The target was a putative restriction endonuclease domain-containing protein from Cyanophyceae.

Target sequence: MLTRSPTKTRSLEEYRNLETIAEVKHEYHDGEIIEMTGGSINHNRLVRNLIRLLDNALRKTIYEVFPSDLRLWIPQYNRGLYPDLMIIAGEPLFSDNRNDEILNPCLIIEVLSPSTSGYDRGDKFRYYRSIPQLNQYLLVSQGEILIESYSKTSDNNWLLQEYTPARGIISLDSLGISLNLADIYEGIDFNLNS

Starting nanobody, numbered sequentially along the chain: QVQLVESGGALVQPGGSLRLSCAASGFTSGISYMRWYRQAPGKEREWVATIGVGVGGFAYEDSVKGRFTISRDDARNTVYLQMNSLKPEDTAVYYCAKSDAALPEPETVDSWGQGTQVTVSS

Computed backbone of the complex, before any changes:
């Protein structure tokens, strides 16, 4: 253990400069810049359905839903991420007076892929829990009708609930609304590589 | 038990301004929503504005955006509606309301105030 190769790290400023002109999105992981890839057709269908349902359900409320093109900054873990959907209560809080990087989602939704599901349940959720405003985190399966919901309770505990066809309705209690599971999964073909 | 008392309704000329107040008591912890509704003669009660309690943020009905501002004084437990550029169609009884539901449908209201009359006429 006499030497380690130095890890080349990129500053937040270098990342922001790269990302401003990039043709594809990149996440920032504490000095590392990670290229993002596109989602499957079922991933895209699920995101589309969720945006439509949430935008409609949240009209006339203080809540607003945003798709993945808006960057989330997580200062405690030095991470710049693009969640599949974010919901904000009231006004967005922008990092460093930017208009493309926010701090304050109250609900985050990730549509799971086989390659990332462990990360989404593990370290990524740990990073998200550091966001003071976050009250709920949803993990939406592509391979079956299943949504896992982590909801913040009093005393900063988190309750896991699973939503399957037997329940039929998912409650977004942090927002005071409910959605039909069948509507979220409308048009999803489970025989694809979801 | 939440108690709501509105005040500030008056007769004003078109283009004028008014500030309505809603003093609240009996709030518990947690997320709730304070709202203003209005009811013109012969019409159904309609939502005007929302402010979050225990969560930041506000929302407005389209016809009042840019003219009305909802605000809250946490220390006094009071919600305000600042009404500028008033029009004759703003004439109504204005009600303060409290609800735990994110949507502003009147059926979800837990507590209503008694109302305060706003009249806009030349």
């Amino acid at each position: 253990m006499l030497t380690r190769s130095p890890t080349k790290t990129r500053s937040l400023e270098e990342y922001r400069n790269l990302e401003t002109i990039a043709e594809v999105k990149h996440e920032y992981h504490d000095g590392e810049i990670i290229e993002m890839t596109g989602g499957s057709i079922n991933h895209n269908r699920l995101v589309r359905n969720l945006i439509r349902l949430l935008d409609n359900a949240l009209r006339k409320t203080i809540y607003e839903v945003f798709p993945s093109d808006l960057r989330l900054w997580i200062p405690q873990y030095n991470r710049g991420l693009y969640p599949d959907l974010m919901i904000i209560a009231g006004e967005p809080l922008f990092s460093d007076n930017r208009n493309d990087e926010i701090l304050n989602p109250c609900l985050i939704i990730e549509v799971l892929s086989p390659s990332t599901s462990g990360y989404d349940r593990g370290d990524k959720f740990r990073y998200y829990r550091s966001i003071p405003q976050l009250n709920q985190y949803l993990l939406v399966s592509q391979g079956e009708i299943l949504i896992e919901s982590y909801s913040k309770t009093s005393d900063n505990n988190w309750l896991l609930q699973e939503y399957t066809p037997a329940r039929g309705i998912i409650s977004l209690d942090s927002l005071g609304i409910s959605l039909n599971l069948a509507d979220i999964y409308e048009g999803i073909d489970f025989n694809l590589n979801s | 038990q939440v108690q709501l008392v509105e005040s500030g309704g008056a007769l004003v000329q078109p283009g004028g301004s008014l500030r309505l107040s809603c003093a609240a008591s009996g709030f518990t912890s947690g997320i709730s929503y304070m709202r203003w509704y209005r009811q013109a003669p012969g019409k159904e009660r309609e939502w005007v504005a929302t402010i979050g309690v225990g969560v930041g943020g506000f929302a407005y009905e389209d016809s009042v955006k840019g003219r009305f501002t909802i605000s809250r004084d946490d220390a006094r437990n009071t919600v305000y509606l600042q009404m500028n550029s008033l029009k004759p169609e703003d004439t109504a009884v204005y009600y303060c309301a409290k609800s735990d539901a994110a949507l502003p449908e009147p059926e979800t209201v837990d507590s209503w105030g008694q109302g305060t009359q706003v009249t806009v006429s030349s």

All structures and binding effects here came from computed models of the complex, not from measurement.

The first mutant was G57I+A102N. In the binder, G57 of CDR2 grazed target I62 and G90, while A102 of CDR3 rested against target Y63. The pair was predicted to weaken binding, and the starting design remained the incumbent. No reliable placement on the target emerged. Both edits enlarged small residues, so crowding was plausible, but either could have been responsible.

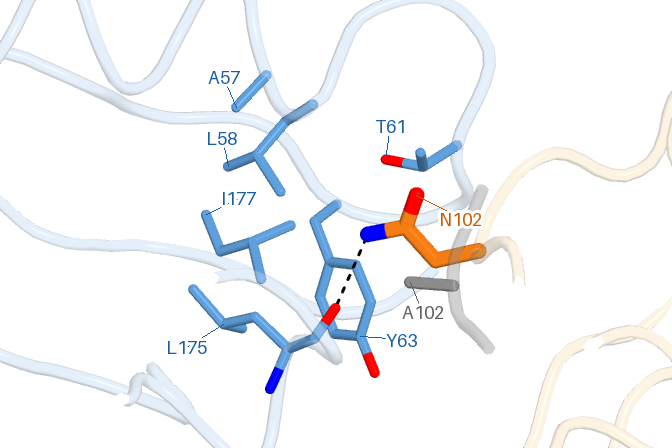
A102N is shown near target A57, T61, Y63 and L175, with the old side chain gray, the new one orange and target residues blue. Each close-up shows one of several predicted models, with close polar atoms joined by dashes; the discussion ignores those that don't recur across predictions.

In I31Y+G52Y, tyrosines replaced I31 of CDR1, which brushed target Y63, N135 and S174, and G52 of CDR2, which just reached target I62. Predicted binding weakened. The modelled complex was too uncertain to reveal new contacts, though one or both rings may have needed more room than these sites offered.

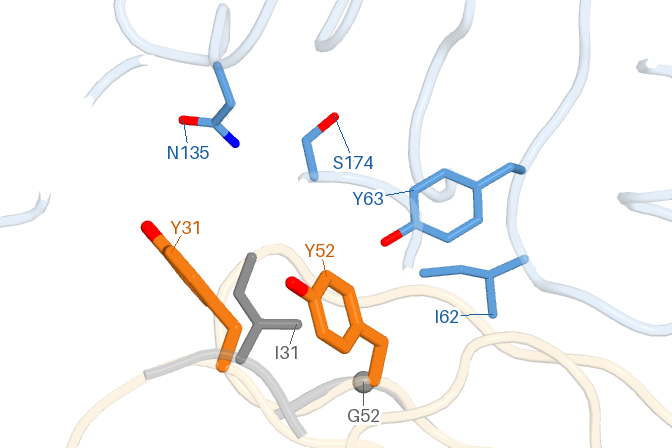
I31Y and G52Y appear with target I62, Y63, N135 and S174.

G56S+G57S changed neighbouring glycines in CDR2. Both lightly touched target I62 and G90, and G56 also reached target A89. This mutant was predicted to weaken binding, and its position on the target was unresolved. Glycine permits backbone angles that other residues adopt poorly, so the loop may have depended on that freedom at one of these positions.

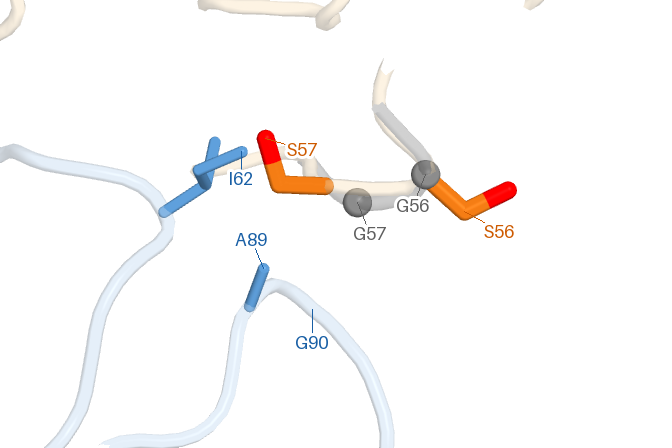
G56S and G57S are laid onto the incumbent's pose beside target I62, A89 and G90.

Next came G57T+F58L. Binder G57 had skimmed target I62 and G90, and binder F58 had made glancing contact with target I62 and E91. The edits were computed to weaken binding, with no dependable pose to inspect. Isoleucine, serine and threonine at position 57 had now all appeared in losing mutants. That suggested a preference for glycine, although each had come with a second edit.

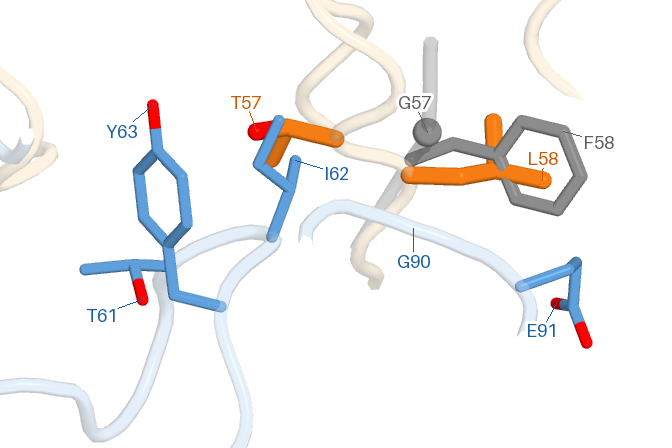
G57T and F58L are superimposed on the incumbent's pose near target I62, G90 and E91.

D100K+A101S altered two CDR3 residues that had no consistent contact with the target. It was predicted to strengthen binding greatly and became the incumbent. S101 formed a hydrogen bond to the backbone of target G176, which K100 also brushed. Elsewhere, binder A59 gained packing against target T61, while binder L103 moved from target T61 to I177. Serine adds a hydroxyl with little bulk, and its bond plausibly helped seat the loop, but its share could not be separated from that of the charge reversal at position 100.

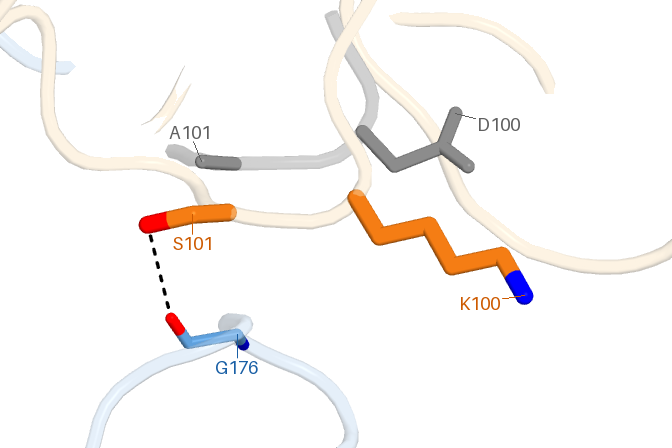
D100K and A101S are drawn beside target G176.

On this background, G56S+T108V replaced a glycine that grazed target I62, A89 and G90 and a CDR3 threonine with no lasting target contact. Modelled binding strengthened, and both edits were carried forward. S56 kept the same light contacts and V108 gained no steady partner, so the contacts did not explain the gain. Serine was at least tolerated at position 56 here, which cast more suspicion on G57S in the earlier pairing.

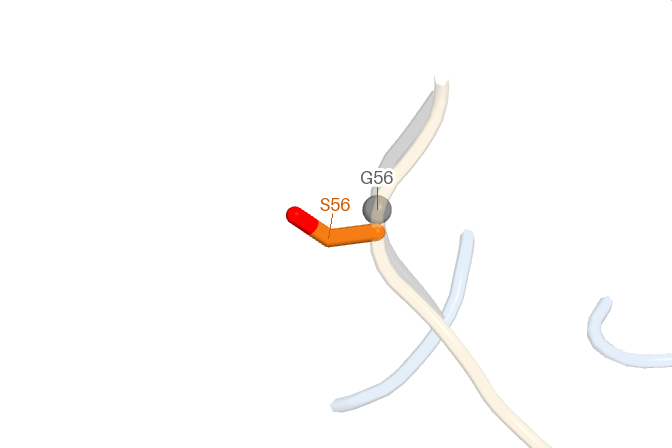
G56S is shown with no target residue close enough to be drawn.

The mutant S56F+P104Q edited the serine at the fringe of target I62, A89 and G90, together with a CDR3 proline that lay against target K60. A large weakening of binding was predicted, and the binder could not be placed reliably. Losing proline may have loosened CDR3, since its ring restrains the backbone, or phenylalanine may have been too bulky at position 56.

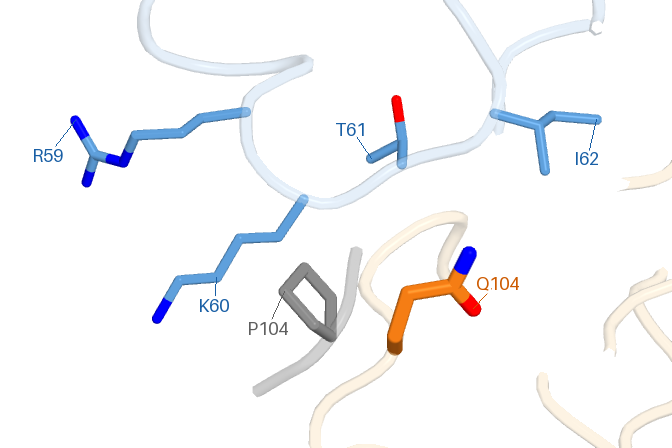
P104Q appears alongside target R59, K60, T61 and I62.

S56E+F58T changed the same serine, still in light contact with target I62, A89 and G90, and the phenylalanine that now brushed only target I62. The pair was predicted to strengthen binding and took over as the incumbent. E56 and T58 made the same faint contacts as their predecessors, leaving the cause unclear. Polar side chains may simply have suited the rim of the interface, where water is usually accessible.

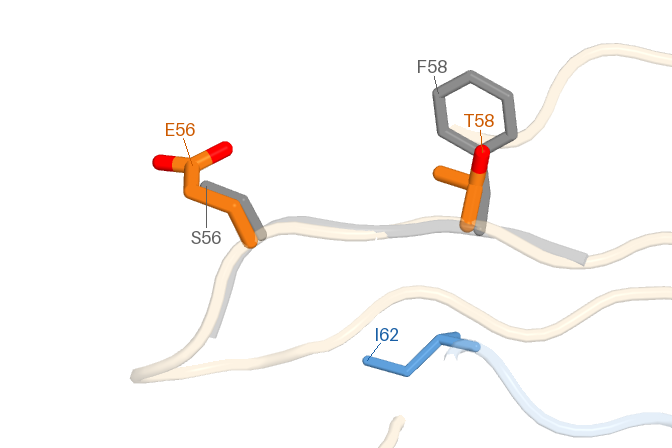
S56E and F58T are shown next to target I62.

With I31V+S101K, the edits fell on an isoleucine grazing target Y63, N135 and S174 and on the serine bonded to the backbone of target G176. Predicted binding weakened sharply. V31 no longer reached target N135, and K101 merely brushed target G176. The incumbent's hydrogen bonds from binder Y33 to the target S174 backbone and between the backbones of binder A102 and target L175 also disappeared, as did the packing of binder L103 on target I177. The losses around CDR3 suggested that serine had been holding its neighbours in place, though I31V could have contributed.

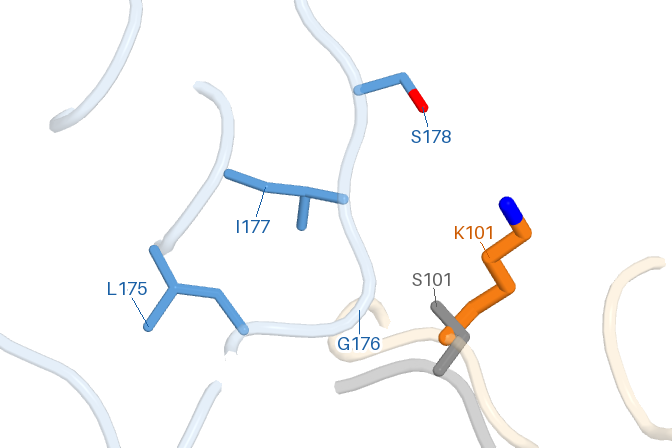
S101K is drawn with target L175, G176, I177 and S178.

Y33H+A102W came next. Binder Y33 in CDR1 had packed against target I62 and Y63, with hydrogen bonds to target Y63 and the S174 backbone. Binder A102 had nestled against target T61 and Y63 while bonding backbone to backbone with target L175. The mutant was predicted to weaken binding severely and gave no trustworthy pose. Histidine cannot match the reach of tyrosine's hydroxyl, and tryptophan probably overfilled the alanine's space; either might have been enough.

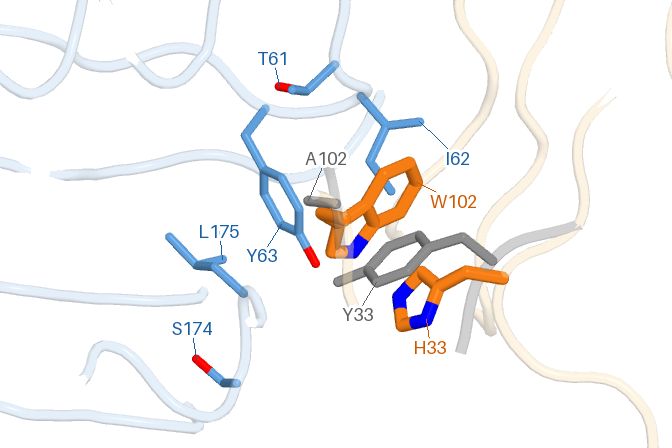
Y33H and A102W are laid onto the incumbent's pose among target T61, I62, Y63, S174 and L175.

S101K+P104K put lysines in place of the serine bonded to target G176 and the proline that now only skimmed target R59, K60 and T61. Binding was computed to be much weaker, and no clear arrangement of the complex emerged. As before, lysine removed the short hydroxyl side chain at position 101. A positive charge at position 104 may also have been repelled by target R59 and K60.

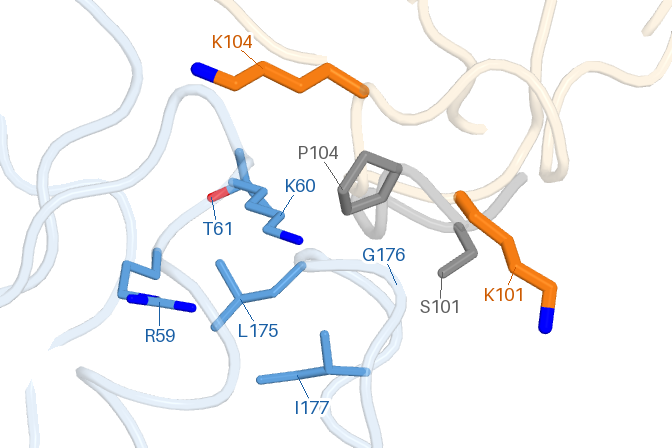
S101K and P104K appear with target R59, K60, T61 and G176.

V55Y was a single edit to a CDR2 valine that sat against target I62. On its own, it was predicted to weaken binding greatly. The binder adopted a different pose, in which Y55 just touched target I21. Valine against isoleucine is a compact hydrophobic pairing, and the likely reading was that the original site could not accommodate the much longer tyrosine.

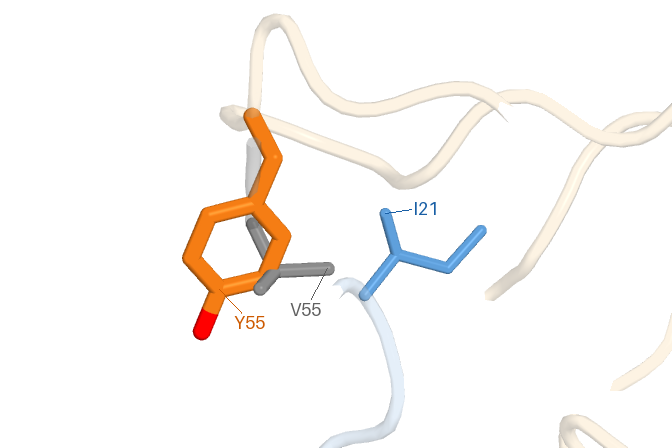
V55Y is shown near target I21, with the incumbent laid onto the new pose.

Another single edit, A102L, replaced the alanine that packed against target T61 and Y63 and shared a backbone hydrogen bond with target L175. Modelled binding weakened. The pose changed here too, and L102 lay against target L18, I21, A22 and H26. Because leucine kept the side chain nonpolar, size was the likeliest problem at the original site. Fresh packing on another surface did not make up for the move.

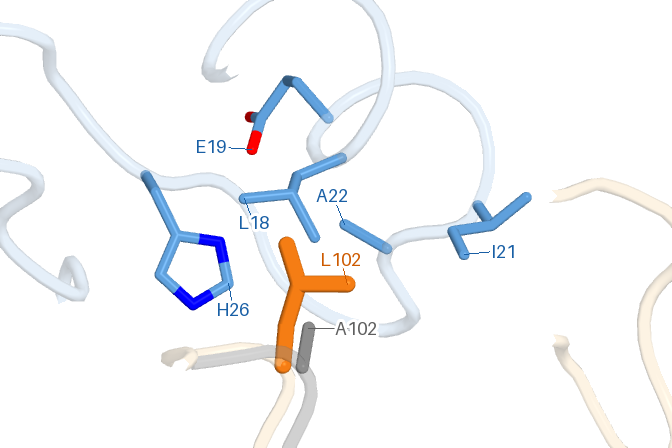
A102L is shown with target L18, I21, A22 and H26, with the incumbent superimposed on the new pose.

V55F+A102G enlarged the valine resting on target I62 and trimmed the alanine in contact with target T61, Y63 and L175. The prediction was for far weaker binding, without a settled pose. Phenylalanine may have met the same difficulty as tyrosine at position 55. Glycine could in principle keep the backbone bond at position 102, but it removed the packing methyl group and added flexibility.

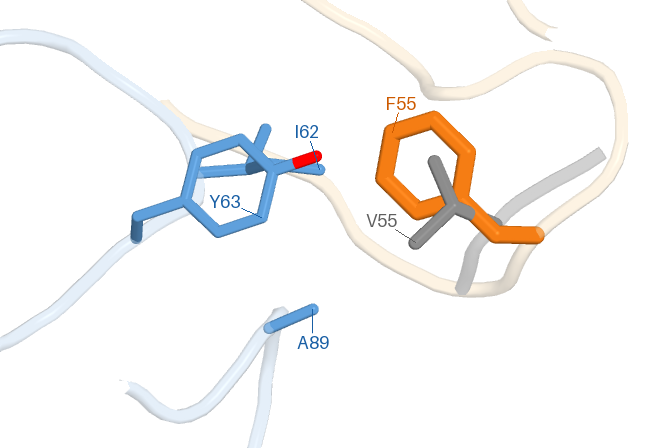
V55F is laid onto the incumbent's pose beside target I62, Y63 and A89.

In I31H+A102Q, the old isoleucine had lightly touched target Y63, N135 and S174, and the alanine had met target T61, Y63 and L175. These edits were predicted to weaken binding substantially. The model was too uncertain to assign contacts. Glutamine's length fitted the idea of limited room at position 102, although the histidine's effect was not separated from it.

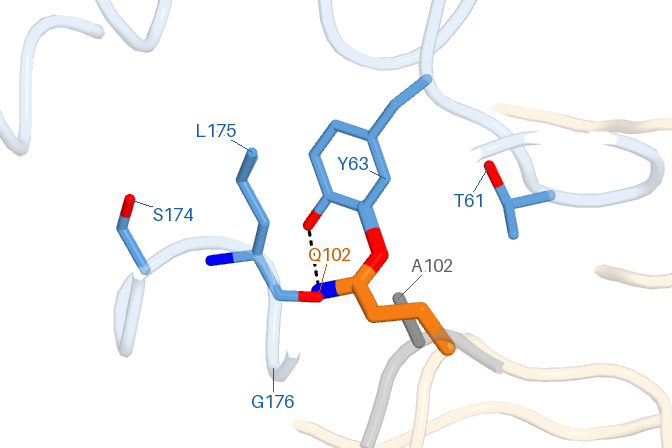
A102Q appears among target T61, Y63, S174, L175 and G176.

E56P+S101A changed the glutamate grazing target I62, A89 and G90 and returned the serine bonded to target G176 to alanine. Predicted binding weakened. P56 retained the light contacts, but A101 had no steady partner. Binder Y33 lost its bond to target S174, binder A102 its bond to target L175, and binder L103 its packing on target I177. The same losses had accompanied I31V+S101K, supporting the inference that the serine hydroxyl organised this part of the interface.

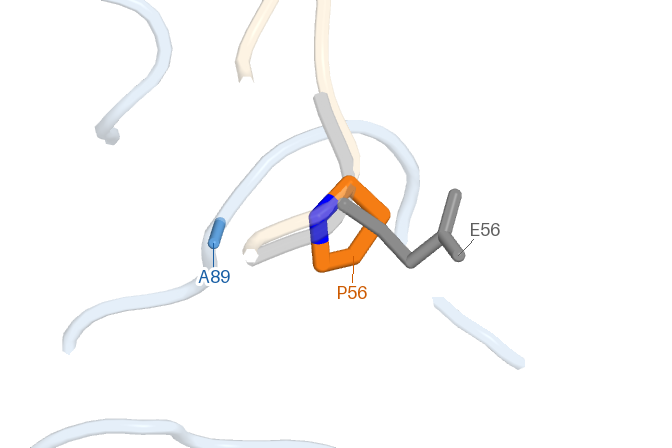
E56P is drawn beside target A89.

L103Q alone replaced the CDR3 leucine that leaned on target I177. It was predicted to strengthen binding, and the mutant became the incumbent. Q103 still packed against target I177 and added a hydrogen bond to the backbone of target A57, in a helix. Glutamine's methylene groups apparently preserved the nonpolar contact while its amide supplied a bond that leucine's side chain could not make.

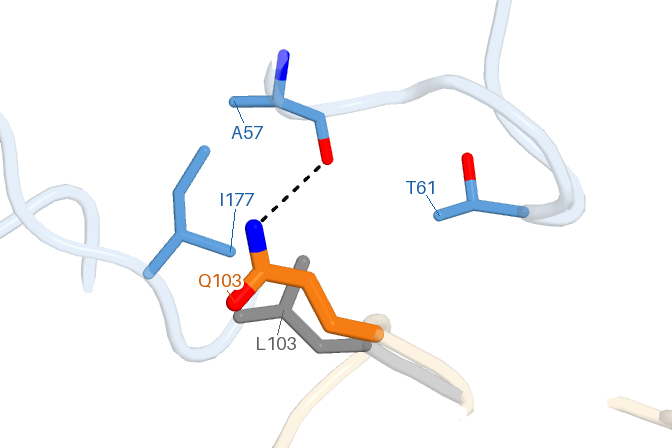
L103Q is shown with target A57, T61 and I177.

A102T+Q103W edited the alanine lying against target T61 and Y63 and bonded to target L175, along with the glutamine engaging target A57 and I177. Binding was predicted to weaken greatly, and the incumbent was kept. No reliable pose was found. Threonine's branched side chain may have crowded position 102, while tryptophan exchanged a flexible amide for a large, rigid ring system.

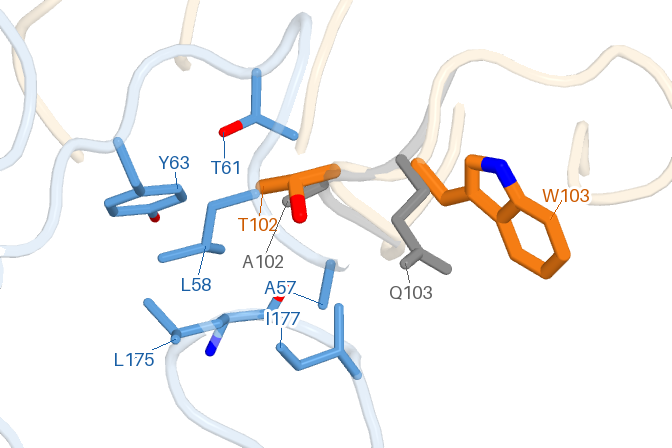
A102T and Q103W are laid onto the incumbent's pose near target A57, T61, Y63, L175 and I177.

The best design overall carried G56E+F58T+D100K+A101S+L103Q+T108V relative to the start. It was predicted to bind far more strongly than the starting nanobody, and its interface was modelled with confidence.

Final sequence: QVQLVESGGALVQPGGSLRLSCAASGFTSGISYMRWYRQAPGKEREWVATIGVGVEGTAYEDSVKGRFTISRDDARNTVYLQMNSLKPEDTAVYYCAKSKSAQPEPEVVDSWGQGTQVTVSS

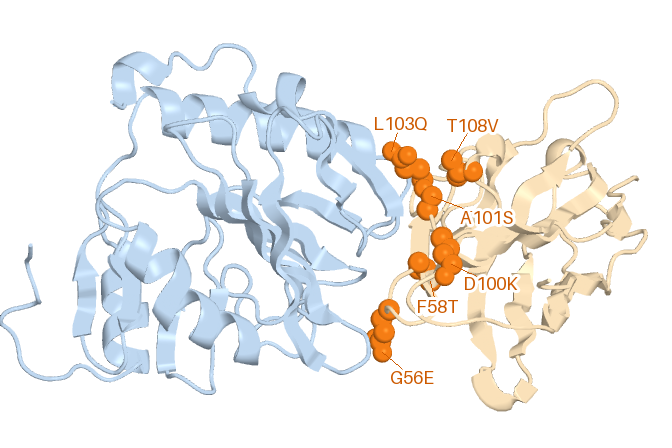
The whole final complex shows the target in pale blue and the binder in pale orange, with side chains that differ from the start as orange spheres.

The predictions favoured a binder that packed closely against the target stretch from K60 to Y63 and made hydrogen bonds to nearby backbone. Binder Y33 supplied a ring against target I62 and Y63 and a hydrogen bond to the latter. Binder T50, V55 and A59 gathered around target I62, with A59 also meeting target T61, and framework W47 lay against target K60. In CDR3, the preferred residues were serine at 101 to bond to target G176, alanine at 102 to fit against target T61 and Y63 while its backbone paired with target L175, and glutamine at 103 to reach both target A57 and I177. Binder E56, T58, K100 and V108 arrived in favourable pairs, but their individual value remained unknown.

The clearest things for predicted binding to avoid were tyrosine at binder position 55 and leucine at 102, each tested alone. Every other mutant that put a ring at 55, or replaced A102 or S101, also lost. Evidence for keeping binder I31, Y33, G52, G57 and P104 came from paired edits and was less specific. Overall, the models favoured compact side chains at 55 and 102, where space appeared tight, and uncharged polar ones at 101 and 103, where the target's backbone was within reach.